# Nanobody mutants against a bacterial DUF1499 protein

The starting design was a 117-residue nanobody (VHH), modelled against a largely helical face of a bacterial DUF1499 domain-containing protein.

Target sequence: MGLLDKFQTHVQTDDSHKNEALRTRYVAASPTAVLTWLSEQIQLAGQTVRRVDADRGEVAFTGDGWDALATVVQVDGGRTAVDFTLNREQMLGPDLGQIVNIYYEALQSKFPLRAIGNQSVER

Starting nanobody: QLQLVESGGGLVQAGGSLRLSCTASGSILIAGWFRQGPGKEREFVASIGPTGRSTYYVDSVKGRFTISRDNAKNTLYLQMNSLKSEDTAVYYCAANYLVGPELEAHWGKGTRVTVSS

Folding the sequences together gives this model.
């Protein structure tokens, strides 16, 4: 399971992903705050922001040999959903799931976490 | 307010080693080292995730440089081995603040590394 995850060439988060580390995070922050913050994190991580689309709640970015889209959607007055889709063509490369996990760890440390996937979190 | 203070720069001969440190005044999230060489744009060198488990490097330093962090001391490190003249630059640390509403990254003032042949 974990030993083969680093060979995945496509990773997409969602509410029901079998791997809890790849389930959608819901945070108590505005989409604007999350987009701004995430764009800064991407640059700190040494990756390239290609496009920020505030109207769609999207950040497109690239790393060495892979590309990514983050989506940031307000789902109600108290929660914003954050999702990632990452792709690469080469089987050998960085662990895409671990890349997502870095951003999710930072996100839920920065903003109050409200849910992971379909499960509410009291923290 | 987050303050970042770099140290450890200096003059070193090619093939030598230096260890840079960056001490933050508070807890930090994703953090990294950047550098600006003479007449060049500032470029990414290495980054490290909040737990220290994940690291990324620009190709030109892979295998020679190691980024690490000590979260108990709010300190980042960059171990630079097998230094080359092209590594000559001012090295900056940058990080995001963990606590509070601040969204922007903070940057240190830099520490100069000169690699002589």
């Amino acid at each position: 399971m974990g030993l083969l995850d680093k060979f995945q060439t496509h990773v997409q988060t969602d509410d029901s992903h079998k791997n809890e580390a790849l389930r959608t995070r819901y945070v108590a922050a505005s989409p604007t705050a999350v987009l701004t913050w995430l764009s800064e994190q991407i640059q700190l991580a040494g990756q390239t922001v290609r496009r920020v689309d505030a109207d769609r709640g999207e950040v497109a970015f690239t790393g060495d040999g892979w590309d990514a889209l983050a989506t940031v959607v307000q789902v109600d007055g108290g929660r914003t959903a954050v999702d990632f889709t990452l792709n690469r063509e080469q089987m050998l490369g960085p662990d895409l799931g671990q890349i997502v996990n870095i951003y999710y760890e930072a996100l839920q440390s920065k903003f109050p976490l409200r849910a992971i996937g379909n499960q509410s979190v009291e923290r | 307010q987050l303050q970042l203070v770099e140290s450890g720069g200096g003059l070193v001969q090619a093939g030598g080693s230096l260890r840079l440190s960056c001490t933050a005044s508070g807890s930090i999230l994703i953090a990294g080292w950047f550098r600006q060489g003479p007449g060049k744009e500032r470029e990414f060198v290495a980054s490290i995730g909040p737990t220290g488990r994940s690291t990324y490097y620009v190709d030109s330093v892979k295998g020679r440089f190691t980024i690490s962090r000590d979260n108990a001391k709010n300190t980042l490190y960059l171990q630079m081995n097998s230094l080359k003249s092209e590594d000559t630059a001012v090295y900056y640390c940058a990080a995001n603040y963990l606590v509070g509403p601040e969204l922007e990254a903070h940057w240190g003032k830099g520490t100069r590394v000169t690699v002589s042949s």

Numbering is sequential along each chain, without an antibody scheme. Binder Ile30 sat among target Gln41, Leu44, Ala45, Ile102, Tyr103 and Ala106, while binder Phe34, Phe44 and Ser47 covered target Leu44 to Gly46. The binder loop from Asn96 to Ala105 reached target Trp37, Glu40 and Lys110. All structures and outcomes here were computed by comparing predicted complexes, and none was measured.

## 1. A31G/A95V/N96S

Binder Ala31 and Ala95 grazed target Leu44, and binder Asn96 hydrogen-bonded to target Trp37 and Gln41. All told, this mutant was predicted to bind far more weakly, so the start remained the working design. No reliable pose emerged, and the loss could not be assigned to one replacement.

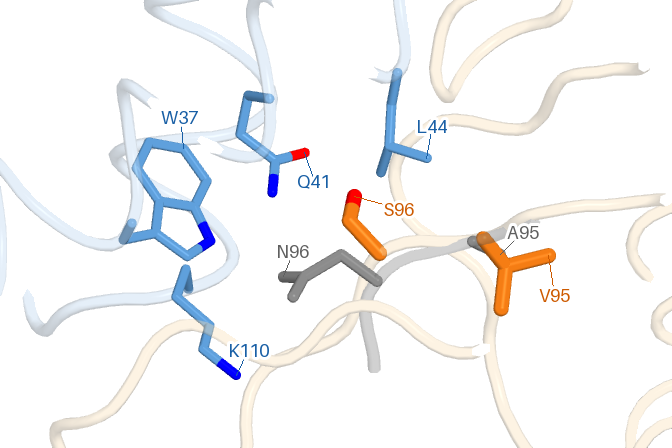
N96S and A95V laid onto the earlier pose near target Trp37, Gln41 and Leu44, with old side chains gray, new ones orange and target residues blue. Here and below, any dashes link polar atoms that lie close in one sampled model; the text follows the consensus of the predictions, so the two can differ.

## 2. L103G

Binder Leu103 rested against target Ala33, Thr36, Trp37 and Phe111. L103G favored predicted binding and entered the working design. Glycine only brushed the target, but binder Tyr56 gained a hydrogen bond to target Trp66 and contact with target Pro94. Shedding the leucine may have let the whole nanobody settle better.

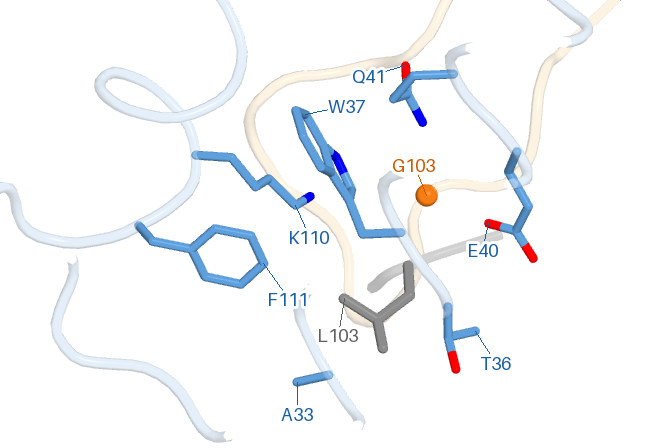
L103G beside target Ala33, Thr36, Trp37 and Phe111.

## 3. S54T

Binder Ser54 lay against target Gln98 and Ile102. What S54T produced was essentially unaltered predicted binding, and it was not kept. Threonine retained only the Ile102 contact, and binder Tyr56 lost its hydrogen bond to target Trp66. The extra methyl group apparently offered no net benefit.

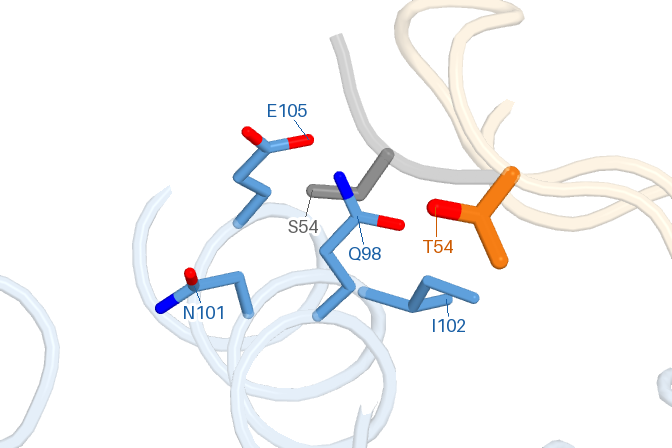
S54T near target Gln98, Asn101 and Ile102.

## 4. R53G

Binder Arg53 formed a salt bridge with target Glu105. When R53G was applied, modelled binding weakened, so arginine stayed. Glycine just grazed target Gln98, and the bond from binder Tyr56 to target Trp66 disappeared. Losing the charge pair or loosening the backbone could account for the cost.

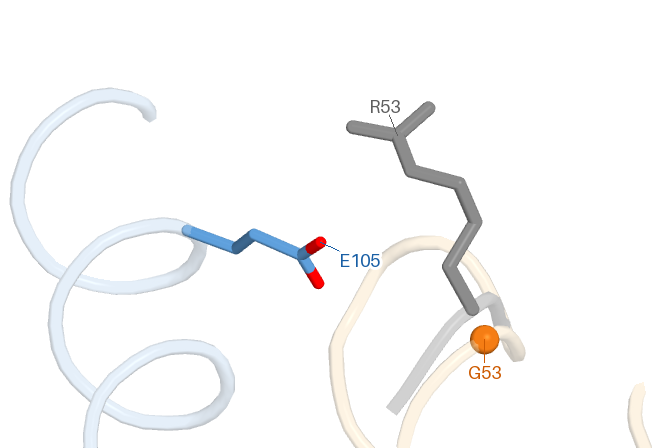
R53G opposite target Glu105.

## 5. L29D/Y97Q/A105V

Binder Leu29 touched target Lys110, binder Tyr97 skimmed it, and binder Ala105 met target Leu44. The change seemed to do little for predicted binding and was dropped. Asp29 hydrogen-bonded to target Trp37 and Gln41, the Gln97 backbone bonded to target Lys110, and Val105 added contact with target Glu40. Binder Ile30, however, lost target Ile102, Tyr103 and Ala106, so lost hydrophobic packing may have cancelled the gains.

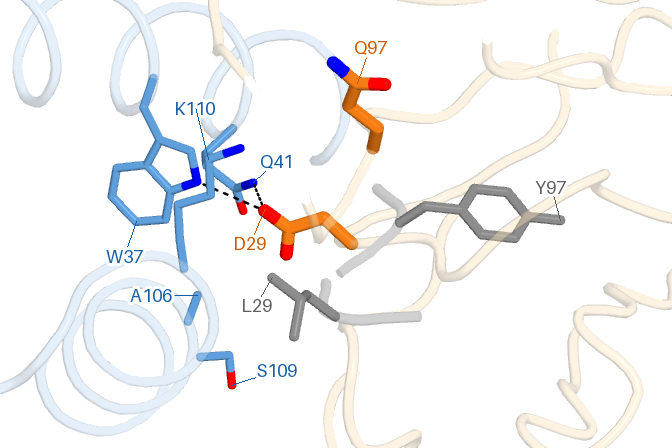
L29D and Y97Q with target Trp37, Gln41 and Lys110.

## 6. L98F

The backbone of binder Leu98 hydrogen-bonded to target Lys110. With L98F present, the binder's hold was predicted to loosen greatly, and leucine was retained. The mutant could not be placed with confidence, so crowding by the rigid ring was only a possibility.

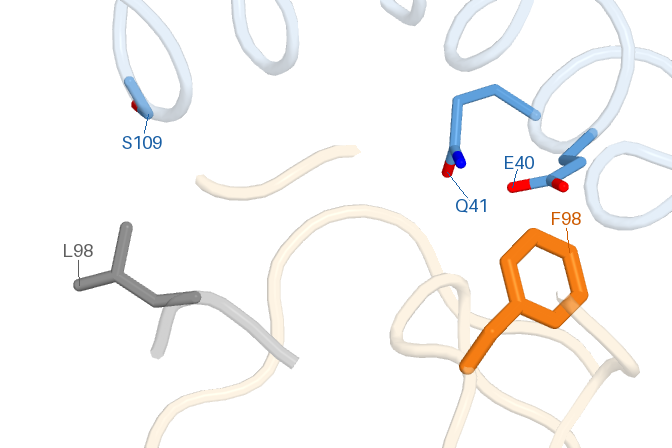
L98F laid onto the earlier pose near target Glu40, Gln41 and Ser109.

## 7. E104K

Binder Glu104 scarcely reached target Glu40. Overall, the E104K mutant was predicted to bind more strongly, and it became the working design. Lys104 made a backbone hydrogen bond to that glutamate, and removing a like-charge pairing probably helped. The gain came even though binder Arg53 lost its salt bridge with target Glu105.

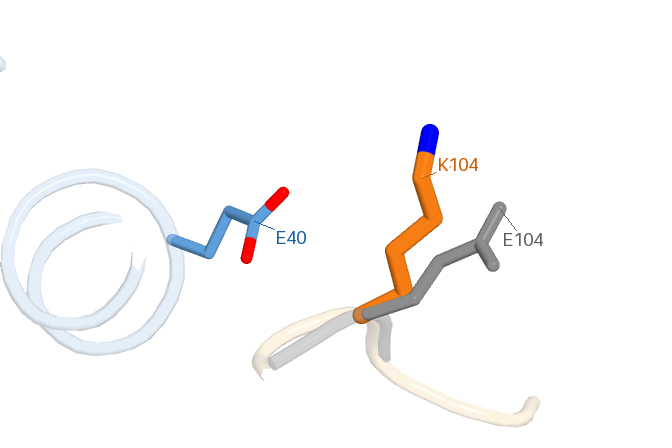
E104K beside target Glu40.

## 8. A105L

Binder Ala105 sat against target Leu44. A105L strongly disfavored predicted binding and was set aside. Leucine kept that contact and added a backbone bond to target Glu40, but binder Tyr56 left target Trp66 and binder Thr51 lost packing against target Glu105. The added bulk may have shifted the nanobody away from those sites.

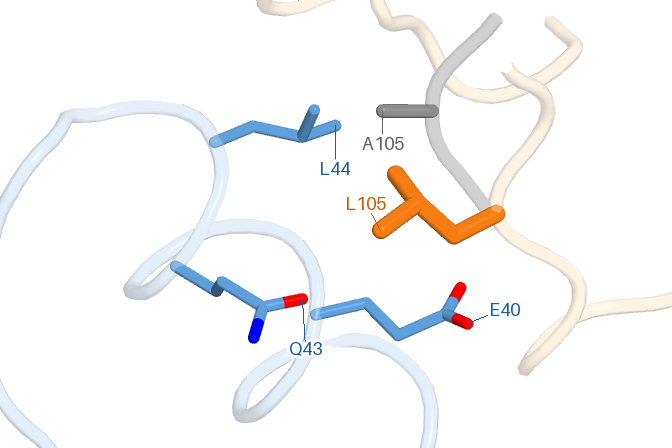
A105L near target Glu40, Gln43 and Leu44.

## 9. G103P

Binder Gly103 now made a backbone hydrogen bond to target Gln41. What G103P produced was much weaker computed binding, so glycine stayed. Proline leaned on target Thr36 and Trp37, the backbone bond vanished, and binder Tyr56 lost target Trp66 and Ile99. As with leucine, a side chain here seemed to buy local contact at the expense of the wider fit.

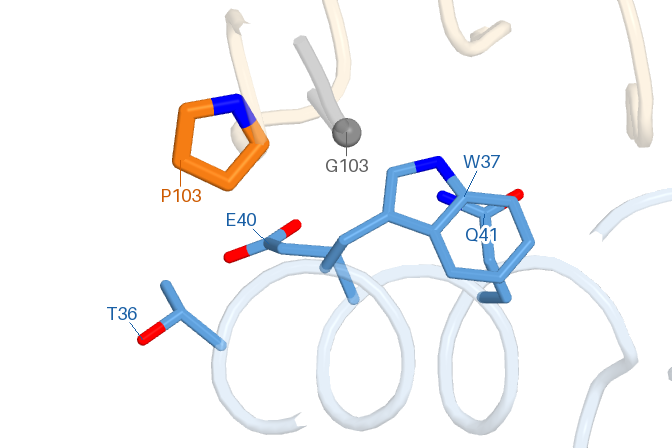
G103P with target Thr36, Trp37 and Gln41.

## 10. Y56D

Binder Tyr56 lay against target Trp66, Pro94 and Ile99, hydrogen-bonding to that tryptophan and to the backbone of target Asp64. When Y56D was applied, predicted binding fell sharply, and the mutant was dropped. Aspartate only brushed target Gln47. It was probably too short and polar to replace the ring, and its charge may have been unwelcome near target Asp64.

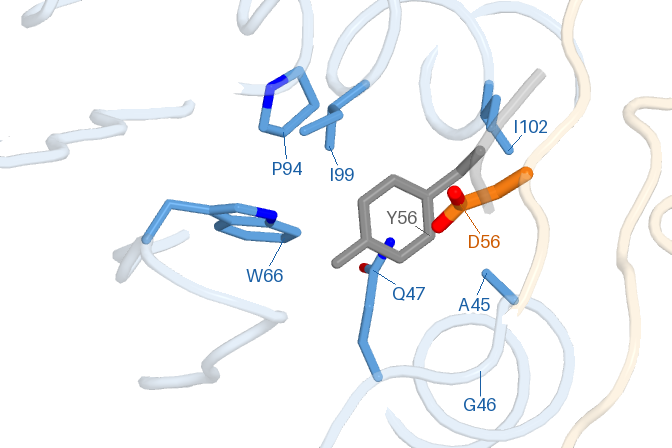
Y56D among target Gln47, Trp66, Pro94 and Ile99.

## 11. N96R

Binder Asn96 hydrogen-bonded to target Trp37 and touched target Gln41. The N96R change seemed to hurt predicted binding badly and was not kept. No dependable pose was found, though arginine was plausibly too long for this spot against the helix.

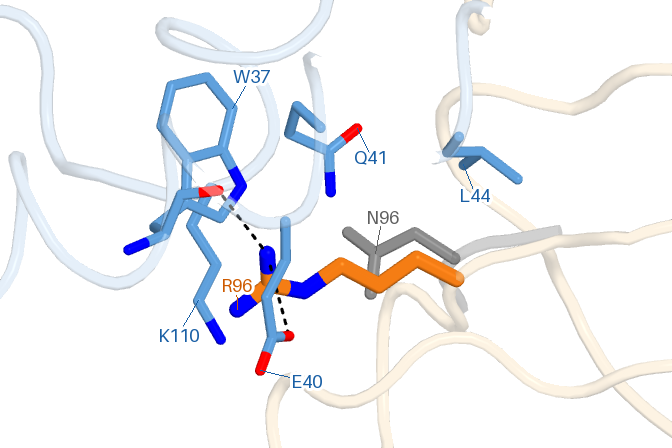
N96R near target Trp37, Glu40 and Gln41.

## 12. T51S/S54R/G103L

Binder Thr51 hydrogen-bonded to target Glu105, binder Ser54 met target Gln98 and Ile102, and binder Gly103 bonded to target Gln41. With all three replacements present, the modelled hold loosened severely, and the working design stood. There was no trustworthy pose to explain this. Restoring Leu103 was a suspect, given mutant 2, but its share could not be separated.

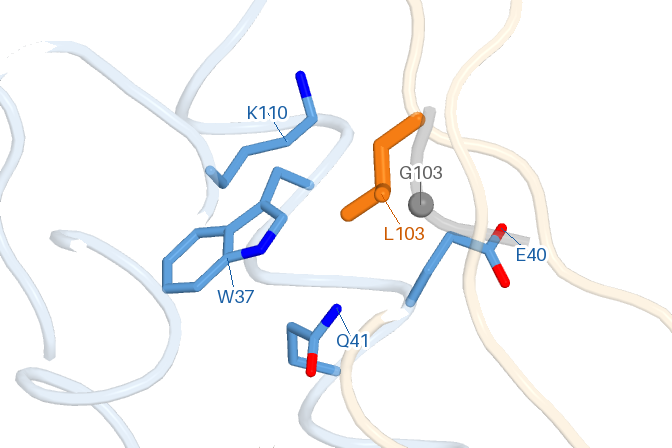
G103L near target Trp37, Glu40 and Gln41.

## 13. S54I/N96S/G100S

Binder Ser54 touched target Gln98 and Ile102, binder Asn96 bonded to target Trp37, and binder Gly100 grazed target Lys110. All told, this mutant was predicted to bind more strongly, and all three replacements were carried forward. Ile54 extended its packing to target Asn101, Ser96 hydrogen-bonded to target Gln41, and the Ser100 backbone bonded to target Lys110. Binder Arg53 also regained its salt bridge. Any of these could have contributed, and Ser96, also present in mutant 1, was evidently tolerated in this combination.

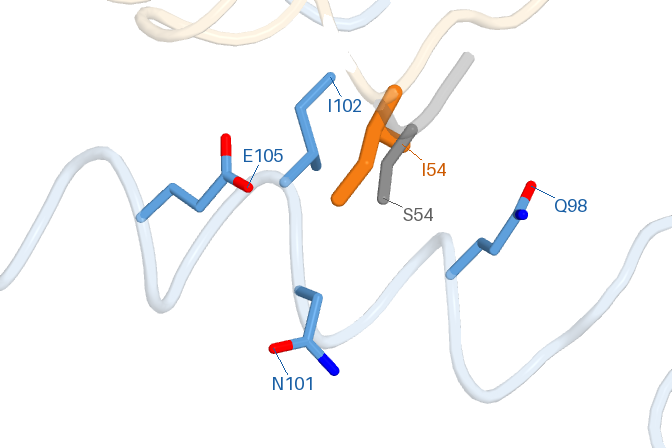
S54I with target Gln98, Asn101 and Ile102.

## 14. L29Q/I54M/S96L

Binder Leu29 rested on target Lys110, binder Ile54 spanned target Gln98, Asn101 and Ile102, and binder Ser96 bonded to target Gln41. Together the replacements heavily disfavored predicted binding and were discarded. Gln29 added a bond to target Ser109, Met54 kept only target Ile102, and Leu96 traded its hydrogen bond for packing. Binder Ile30 lost target Tyr103 and Ala106, suggesting a disturbed hydrophobic center.

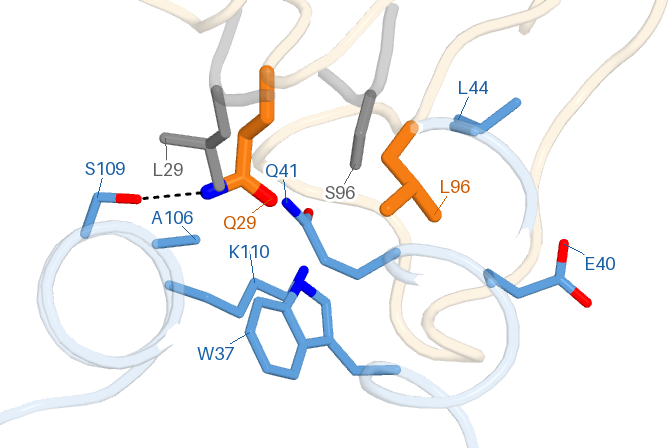
S96L and L29Q with target Gln41, Leu44, Ser109 and Lys110.

## 15. A95V/E102Y/G103L

Binder Ala95 skimmed target Leu44, binder Glu102 touched target Thr36, and binder Gly103 bonded to target Gln41. What this set produced was far weaker predicted binding, and none of it was kept. Val95 and Tyr102 made only glancing contacts, while Leu103 returned to target Ala33, Thr36 and Trp37. Binder Tyr56 lost its bond to target Trp66, consistent with bulk at position 103 altering the fit, though the other replacements may have mattered too.

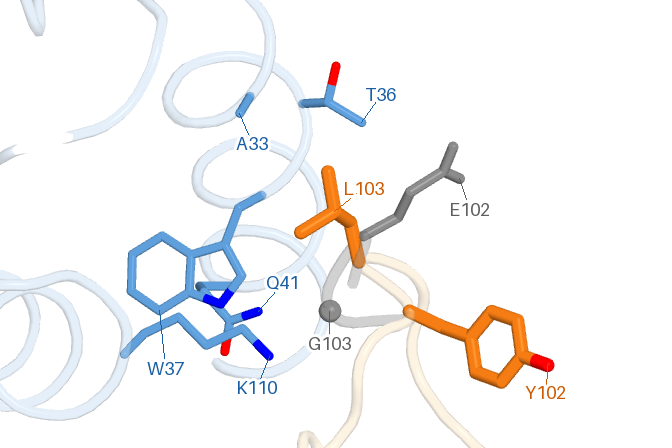
G103L and E102Y with target Ala33, Thr36, Trp37 and Lys110.

## 16. I54L/Y56N/S100K

Binder Ile54 covered target Gln98, Asn101 and Ile102, binder Tyr56 engaged target Trp66 and Pro94, and binder Ser100 bonded through its backbone to target Lys110. When the replacements were applied, computed binding weakened, leaving the working design unchanged. Leu54 and Lys100 preserved their predecessors' contacts, but Asn56 merely grazed target Ala45 and Gln47. The missing ring was the likeliest cause, though it was not isolated here.

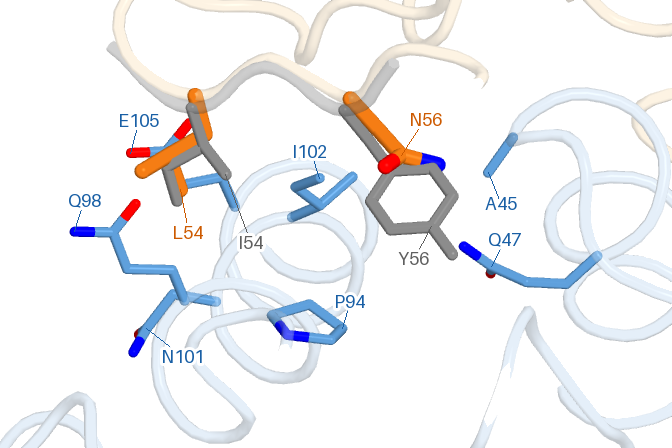
I54L and Y56N with target Gln47, Pro94, Gln98 and Ile102.

## 17. S96F

Binder Ser96 hydrogen-bonded to target Gln41. The S96F change seemed to do great harm to predicted binding, so serine stayed. The mutant had no reliable placement. Phenylalanine lacks the hydroxyl and was probably too large, in keeping with the arginine and leucine mutants at this position.

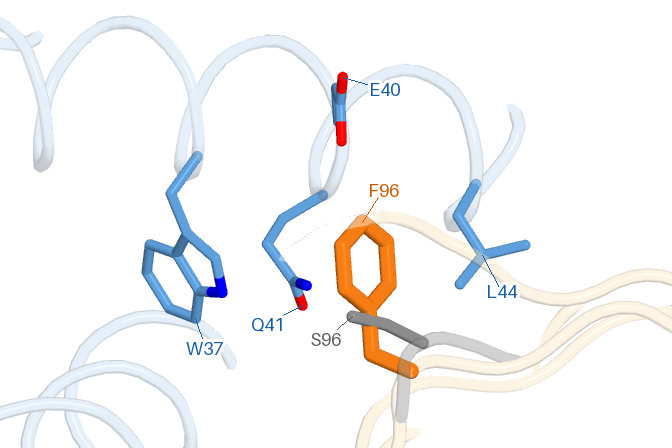
S96F near target Trp37, Gln41 and Leu44.

## 18. T51K

Binder Thr51 both touched and hydrogen-bonded to target Glu105. With T51K present, the predicted hold stayed about the same, and threonine was retained. Lysine lay against the glutamate without a hydrogen bond or salt bridge, suggesting that a nearby opposite charge was not enough to help.

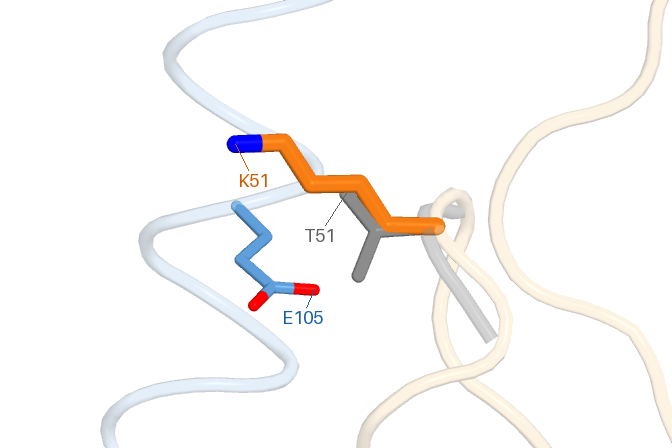
T51K beside target Glu105.

## The resulting design and the target's preferences

Mutant 13 was the best overall. It carried S54I/N96S/G100S/L103G/E104K, had a confidently modelled interface and was predicted to bind far better than the start.

Final nanobody: QLQLVESGGGLVQAGGSLRLSCTASGSILIAGWFRQGPGKEREFVASIGPTGRITYYVDSVKGRFTISRDNAKNTLYLQMNSLKSEDTAVYYCAASYLVSPEGKAHWGKGTRVTVSS

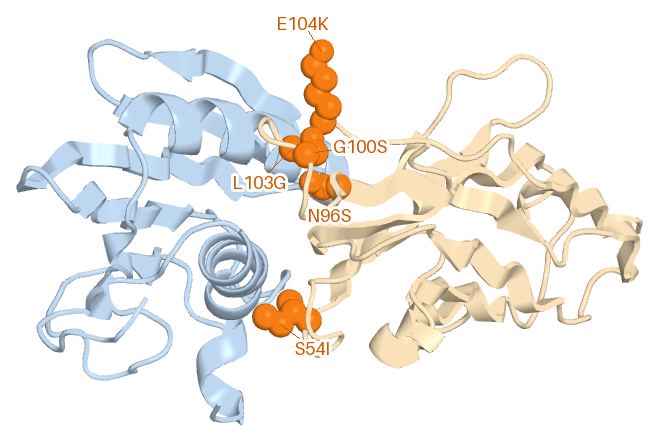
The whole final complex, with the target pale blue, the binder pale orange and side chains that differ from the start as orange spheres.

The best predicted complex kept a hydrophobic center, with binder Ile30, Phe34 and Phe44 over the patch around target Leu44 and Ala45, although these three were never varied. Beside it, the predictions favored binder Tyr56 against target Trp66 and Pro94, binder Arg53 facing target Glu105, and binder Lys104 facing target Glu40. Ile54 and Ser100 were supported only as part of a group.

In the binder's long loop, the predictions favored small residues: glycine at 103, a compact polar side chain at 96, and alanine or perhaps valine at 105. They argued against large side chains at those positions, proline at 103, phenylalanine at 98 and short polar replacements for Tyr56. Extra local packing was generally best avoided when it cost contacts elsewhere on the interface.